The site on this target, a MazG-type putative NTP pyrophosphohydrolase catalytic core domain, poses a mixed chemical problem. Its helices present acids, bases and histidines right beside aromatic and aliphatic side chains, so an antibody has to cover nonpolar surface without stranding charges.

Target sequence: MKRQVEMEELMLRAHREFLENLEKSLNLLAQDIEEAGTMAHICTAEWCLATESVLDELAKLIFAISEPRWLAKEDSKKISELRHRIHDLYARYKAVNK

Starting Fv: VH: QVQLQESGPGLVKPSETLSLTCTVSGGSISSSDYLWGWIRQPPGKGLEWIGSILDGIPPDYNPSLKSRVTISVDTSKNQFSLKMNSMTAADTAVYYCARLSFYVDDDGSSSVSWSFDYWGQGTLVTVSS VL: QSALTQPPSVSGAPGQRVAISCTGSSAKIRLRYSVHWYQQLPRTAPKLLIYGSNKRASGVPDRFSGSQSGTSASLVITGLQPEDEADYFCQSRESGKIDLVFGTGTKVTVL

All the structures here are computed rather than measured, and so is every gain, loss or tie in binding. HC and LC mark the antibody's heavy and light chains, each numbered sequentially, and unprefixed residues belong to the target. Each mutant is built on and compared with the reference, the best design so far.

## Mutant 1

The mutations are HC Ser32Thr + LC Arg93His + LC Lys97Asp. HC Ser32 hydrogen-bonds to Ser80 and His87 and touches His84, LC Arg93 forms salt bridges with Glu52 and Asp56, and LC Lys97 grazes Lys94 and Asn97. The binder is now predicted to bind less readily.

HC Thr32 trades its hydrogen bonds for one to Arg83, LC Asp97 rests against Lys94, and LC His93 makes no lasting contact. The lost salt bridges are a plausible cause, though three changes confound it.

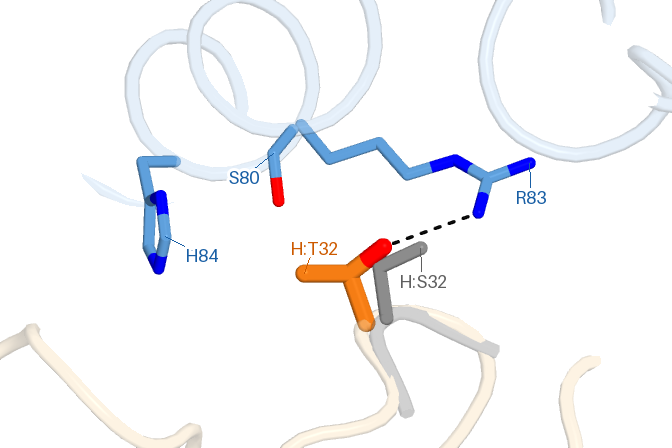
HC Ser32Thr near Ser80, Arg83 and His84, with the old binder laid onto the new pose (old side chain gray, new one orange, target residues blue). Each close-up shows one of several predicted models, with close polar atoms joined by dashes; some don't hold up in repeat predictions, and the text doesn't count them.

## Mutant 2

HC Trp114Tyr replaces an indole that packs on Tyr90. The variant is expected to bind about as strongly as the reference, which stays. HC Tyr114 instead touches and hydrogen-bonds to His87, apparently an even trade.

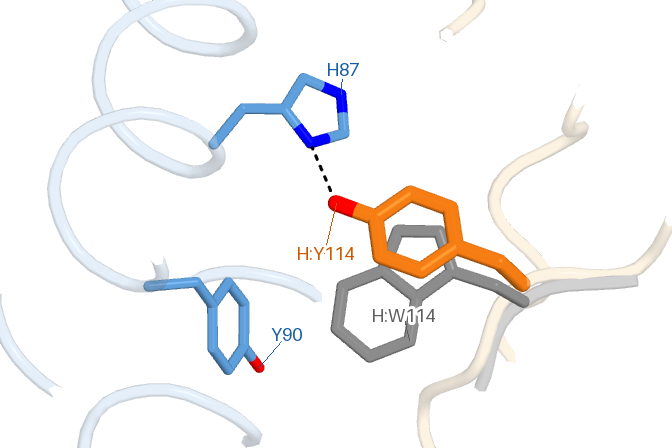
HC Trp114Tyr with target His87 and Tyr90.

## Mutant 3

LC Arg93Asn, on its own, changes the partner of Glu52 and Asp56. Computed binding is worse than that of the reference.

LC Asn93 holds neither acid, and a new salt bridge from LC Arg32 to Glu52 does not make up the difference. A short, neutral amide presumably cannot replace a long cation that spans two carboxylates.

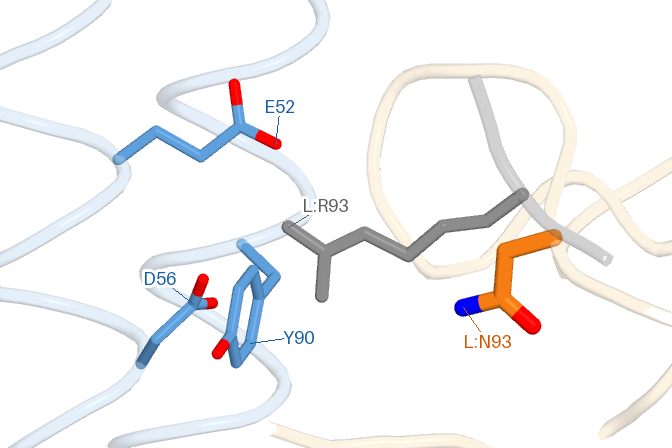
LC Arg93Asn with target Glu52, Asp56 and Tyr90.

## Mutant 4

Next comes HC Leu54Ala + HC Ile57Val + HC Gly108Leu. HC Leu54 and HC Ile57 both lie against His84 and His87, the latter also against Asp88, while HC Gly108 has no steady partner. Per the model, affinity probably stays about the same, and the mutations are dropped.

HC Ala54 loses contact, HC Val57 keeps His87 and Asp88, and HC Leu108 just brushes Lys60. This CDR-H2 packing seems to tolerate trimming.

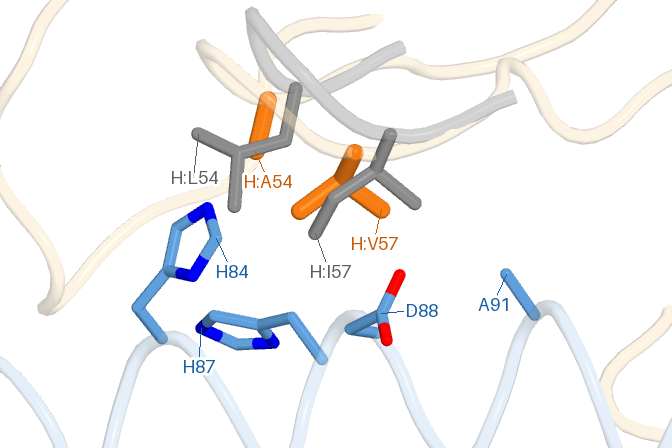
HC Leu54Ala and HC Ile57Val with target His84, His87, Asp88 and Ala91.

## Mutant 5

In HC Val104Glu + LC Arg93Ala + LC Gly96Asn, the old residues respectively pack on Lys60, bridge the two acids, and make backbone hydrogen bonds to Glu52, Tyr93 and Asn97. If we introduce these, we see much looser predicted binding.

No reliable pose emerges, so the new contacts are unknown. Removing the arginine probably contributes, as in mutant 3.

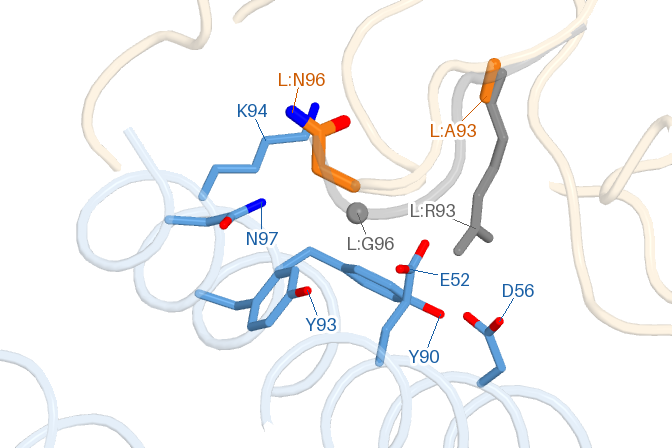
LC Gly96Asn and LC Arg93Ala laid onto the earlier pose, near target Glu52, Asp56, Tyr93 and Asn97.

## Mutant 6

HC Ile57Phe + HC Asp60Asn + LC Arg93Lys alters the packing on His84, His87 and Asp88, a salt bridge to Lys94, and the bridges to Glu52 and Asp56. The binder is now modelled as binding far less readily.

Its placement is too uncertain to read. Disturbing two ionic anchors could be responsible, as could the bulkier ring.

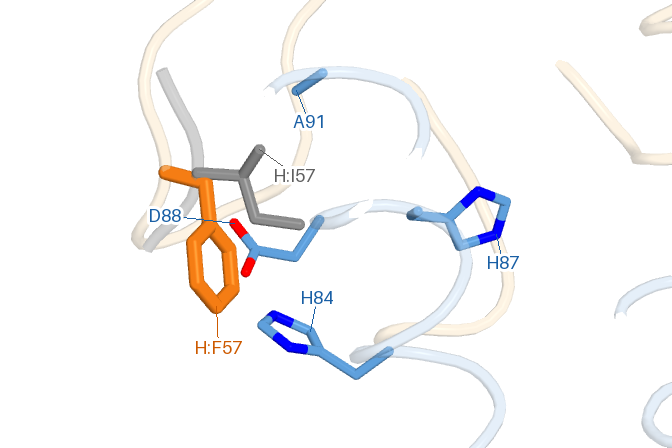
HC Ile57Phe laid onto the earlier pose, near target His84, His87, Asp88 and Ala91.

## Mutant 7

HC Ile57Phe + HC Val104Tyr + HC Val112Glu changes the isoleucine by the histidines and two valines on Lys60, of which HC Val112 also touches Asp56. The variant is predicted to bind far less strongly than the reference.

Again the pose is untrustworthy. The aromatics may crowd the interface, or HC Glu112 may repel Asp56.

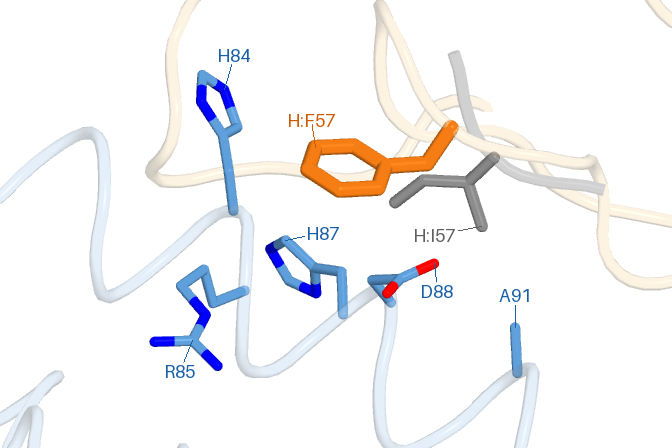
HC Ile57Phe with target His84, Arg85, His87 and Asp88.

## Mutant 8

LC Tyr33Lys + LC Arg93Lys + LC Lys97Ser replaces a hydrogen-bond partner of Glu52, the bridging arginine, and a lysine that skims Lys94 and Asn97. Expected binding falls below that of the reference.

LC Lys33 finds no steady partner, LC Ser97 remains peripheral, and LC Lys93 hardly reaches the acids. Positive charge alone seems insufficient, perhaps because arginine's forked guanidinium matters, although the tyrosine's hydrogen bond is gone too.

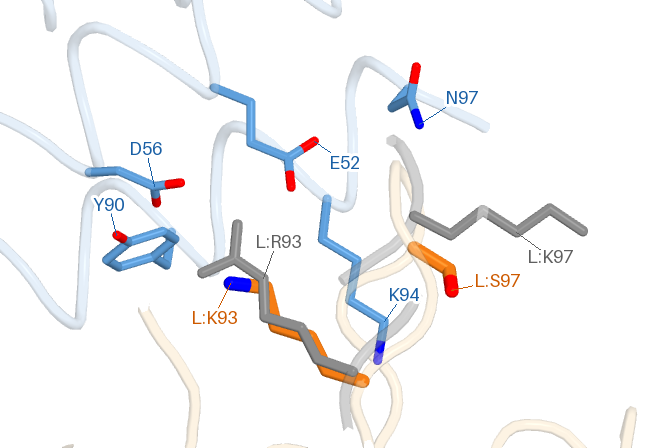
LC Arg93Lys and LC Lys97Ser with target Glu52, Asp56, Lys94 and Asn97.

## Mutant 9

HC Ser110Ile changes a residue in glancing contact with Lys60. Per the model, it probably leaves affinity about where it was, so it is not kept. The isoleucine is just as marginal and likely buries little extra surface.

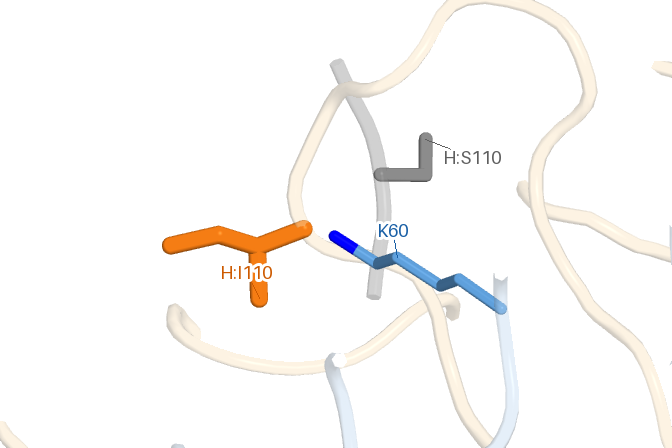
HC Ser110Ile with target Lys60.

## Mutant 10

This one is HC Phe102Ala + LC Arg32Lys + LC Ile98Arg. HC Phe102 packs on Ala59, Phe63, His87 and Tyr90, and LC Arg32 has no stable contact. LC Ile98 sits against Glu52, Tyr90, Tyr93 and Lys94, with a backbone hydrogen bond to the last. With these in place, predicted binding is much looser.

There is no dependable pose. Stripping one hydrophobic contact while putting a charge into another is a reasonable suspect.

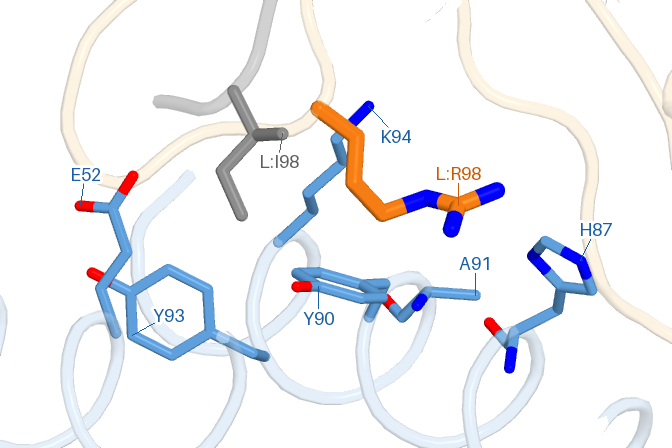
LC Ile98Arg laid onto the earlier pose, near target Glu52, Tyr90, Tyr93 and Lys94.

## Mutant 11

HC Leu35Ile moves the branch point of a side chain resting on His87. The binder is expected to bind much as before, and the reference stands. The isoleucine keeps that contact, so exact shape seems unimportant here.

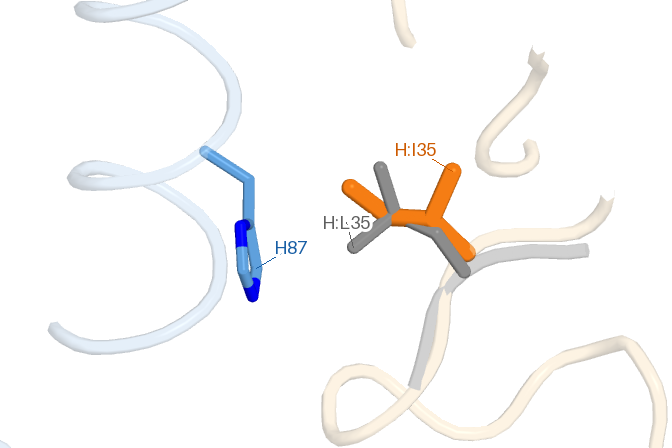
HC Leu35Ile with target His87.

## Mutant 12

HC Phe102Leu swaps the ring that touches Ala59, Phe63, His87 and Tyr90 for an aliphatic group. The variant is predicted to bind more strongly and becomes the reference.

HC Leu102 packs only on Phe63, while HC Ser32 adds packing on Ser80. The contacts don't really explain the gain, though a smaller hydrophobe may let the loop settle more comfortably.

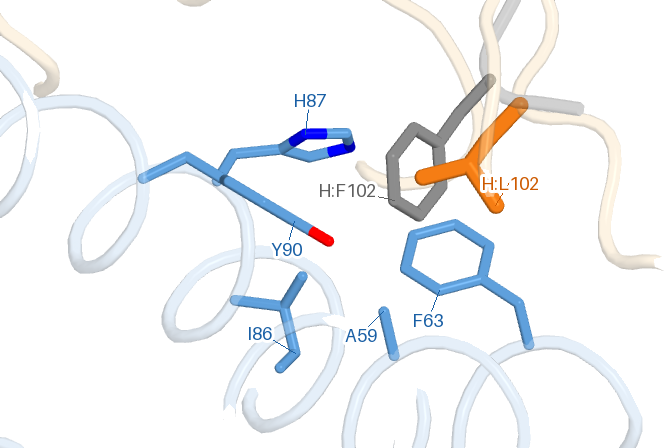
HC Phe102Leu with target Ala59, Phe63, Ile86, His87 and Tyr90.

## Mutant 13

HC Ser32Asp + HC Leu35Ser + LC Gly96Phe changes the serine bonded to Ser80 and His87, the leucine on His87, and a glycine whose backbone now binds Glu52 and Asn97. Computed binding is worse than that of the new reference.

LC Phe96 reaches Ala45, Cys48 and Leu49, but HC Asp32 loses Ser80 and Arg83, HC Ser35 scarcely touches His87, and HC Asp55 loses its backbone bond to His84. The heavy-chain losses probably outweigh any benefit from the ring.

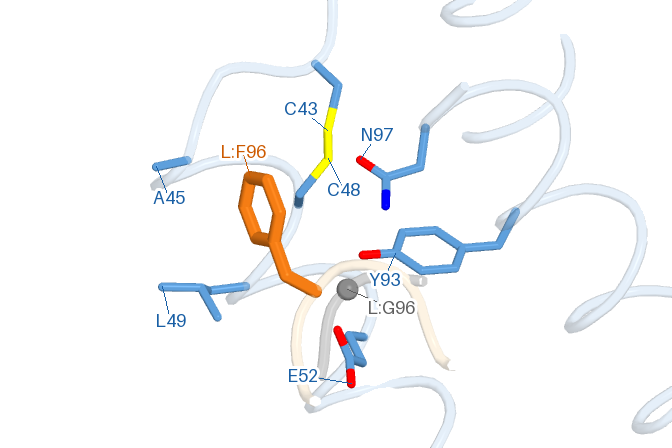
LC Gly96Phe with target Ala45, Cys48, Leu49, Glu52, Tyr93 and Asn97.

## Mutant 14

In HC Leu100Ile + HC Asp106Leu + LC Gly96Phe, neither heavy-chain residue starts with a steady contact, and the glycine binds Glu52 and Asn97 through its backbone. Per the model, the combination probably boosts affinity, and all three mutations carry forward.

HC Leu106 packs on Ala64, LC Phe96 covers Cys48 and Leu49 while keeping the backbone bonds, and HC Ile100 stays off the target. Extra nonpolar burial is the likely reason, but no mutation can be credited individually.

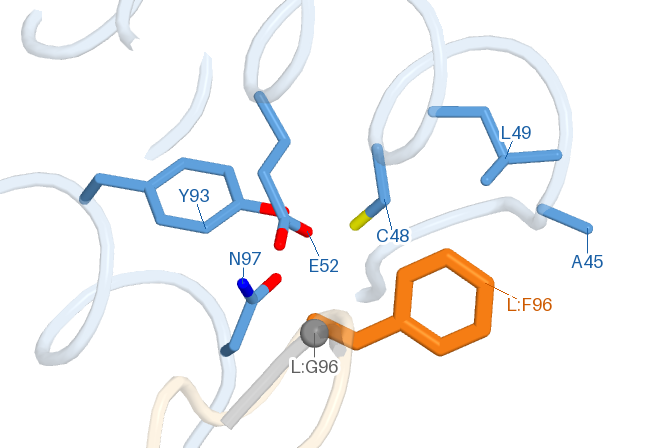
LC Gly96Phe with target Cys48, Leu49, Glu52 and Asn97.

## Mutant 15

HC Leu102Glu + HC Leu106Asp + LC Ile98Tyr replaces the leucines on Phe63 and Ala64 and the isoleucine among Glu52, Tyr90, Tyr93 and Lys94. If we introduce them, modelled binding is far looser.

No credible pose results. Carboxylates are costly to bury against nonpolar surface, and the tyrosine may also be too large.

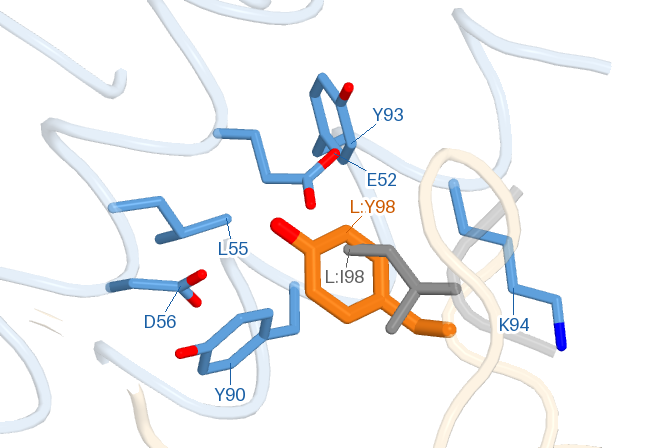
LC Ile98Tyr laid onto the earlier pose, near target Glu52, Tyr90, Tyr93 and Lys94.

## Mutant 16

HC Leu35Tyr + HC Pro58Phe + LC Glu94Arg changes the leucine on His87, a proline grazing Asp88 and Ala91, and a glutamate grazing Glu52. The binder is predicted to bind about as before, leaving the reference unchanged.

HC Tyr35 hydrogen-bonds to the His87 backbone, HC Phe58 packs on Ala91 and Arg92, and LC Arg94 stays marginal. HC Ser32 lets go of Ser80, so gains and losses may cancel.

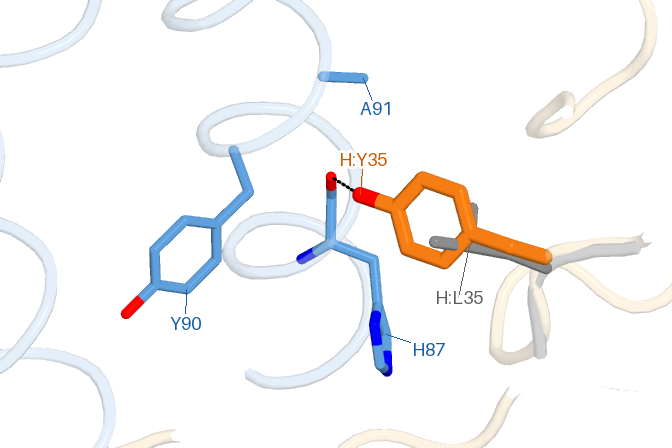
HC Leu35Tyr with target His87, Tyr90 and Ala91, the old binder laid onto the new pose.

## What this target wants

The best design is mutant 14, which differs from the start by HC Leu100Ile + HC Phe102Leu + HC Asp106Leu + LC Gly96Phe. Its predicted binding is far better than the start's, with moderate confidence in the modelled interface.

Final Fv: VH: QVQLQESGPGLVKPSETLSLTCTVSGGSISSSDYLWGWIRQPPGKGLEWIGSILDGIPPDYNPSLKSRVTISVDTSKNQFSLKMNSMTAADTAVYYCARISLYVDLDGSSSVSWSFDYWGQGTLVTVSS VL: QSALTQPPSVSGAPGQRVAISCTGSSAKIRLRYSVHWYQQLPRTAPKLLIYGSNKRASGVPDRFSGSQSGTSASLVITGLQPEDEADYFCQSRESFKIDLVFGTGTKVTVL

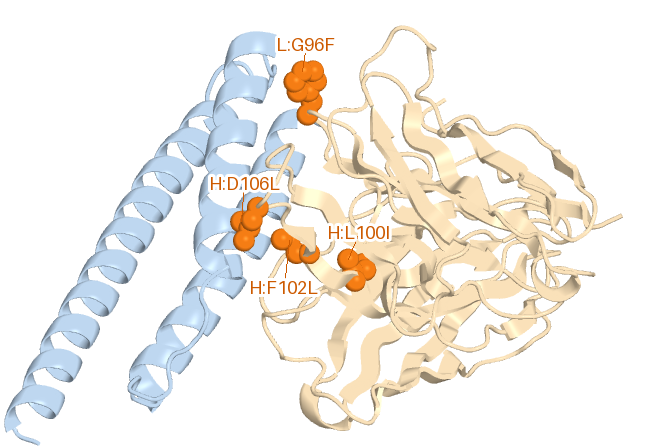
The final complex, with the target pale blue, the binder pale orange, and side chains that differ from the start as orange spheres.

The predictions favor keeping the polar anchors, above all LC Arg93 across Glu52 and Asp56. They also lean toward LC Tyr33 on Glu52, HC Ser32 on Ser80 and HC Asp60 on Lys94, though these were only changed in combination.

Between and beside those anchors, they favor moderately sized hydrophobes: leucine at HC 102 against Phe63 and, less certainly, valines at HC 104 and HC 112 by Lys60 and isoleucine at LC 98 by Tyr90 and Tyr93. HC Leu106 on Ala64 and LC Phe96 on Cys48 and Leu49 extend the nonpolar footprint as part of a favored combination. HC 35, 54, 110 and 114 appear more forgiving.

Avoid replacing LC Arg93, even with lysine, and be wary of charges or large rings at HC 57, 102, 104 and 112 and LC 98. Every multiple mutant that introduced one there has much weaker predicted binding.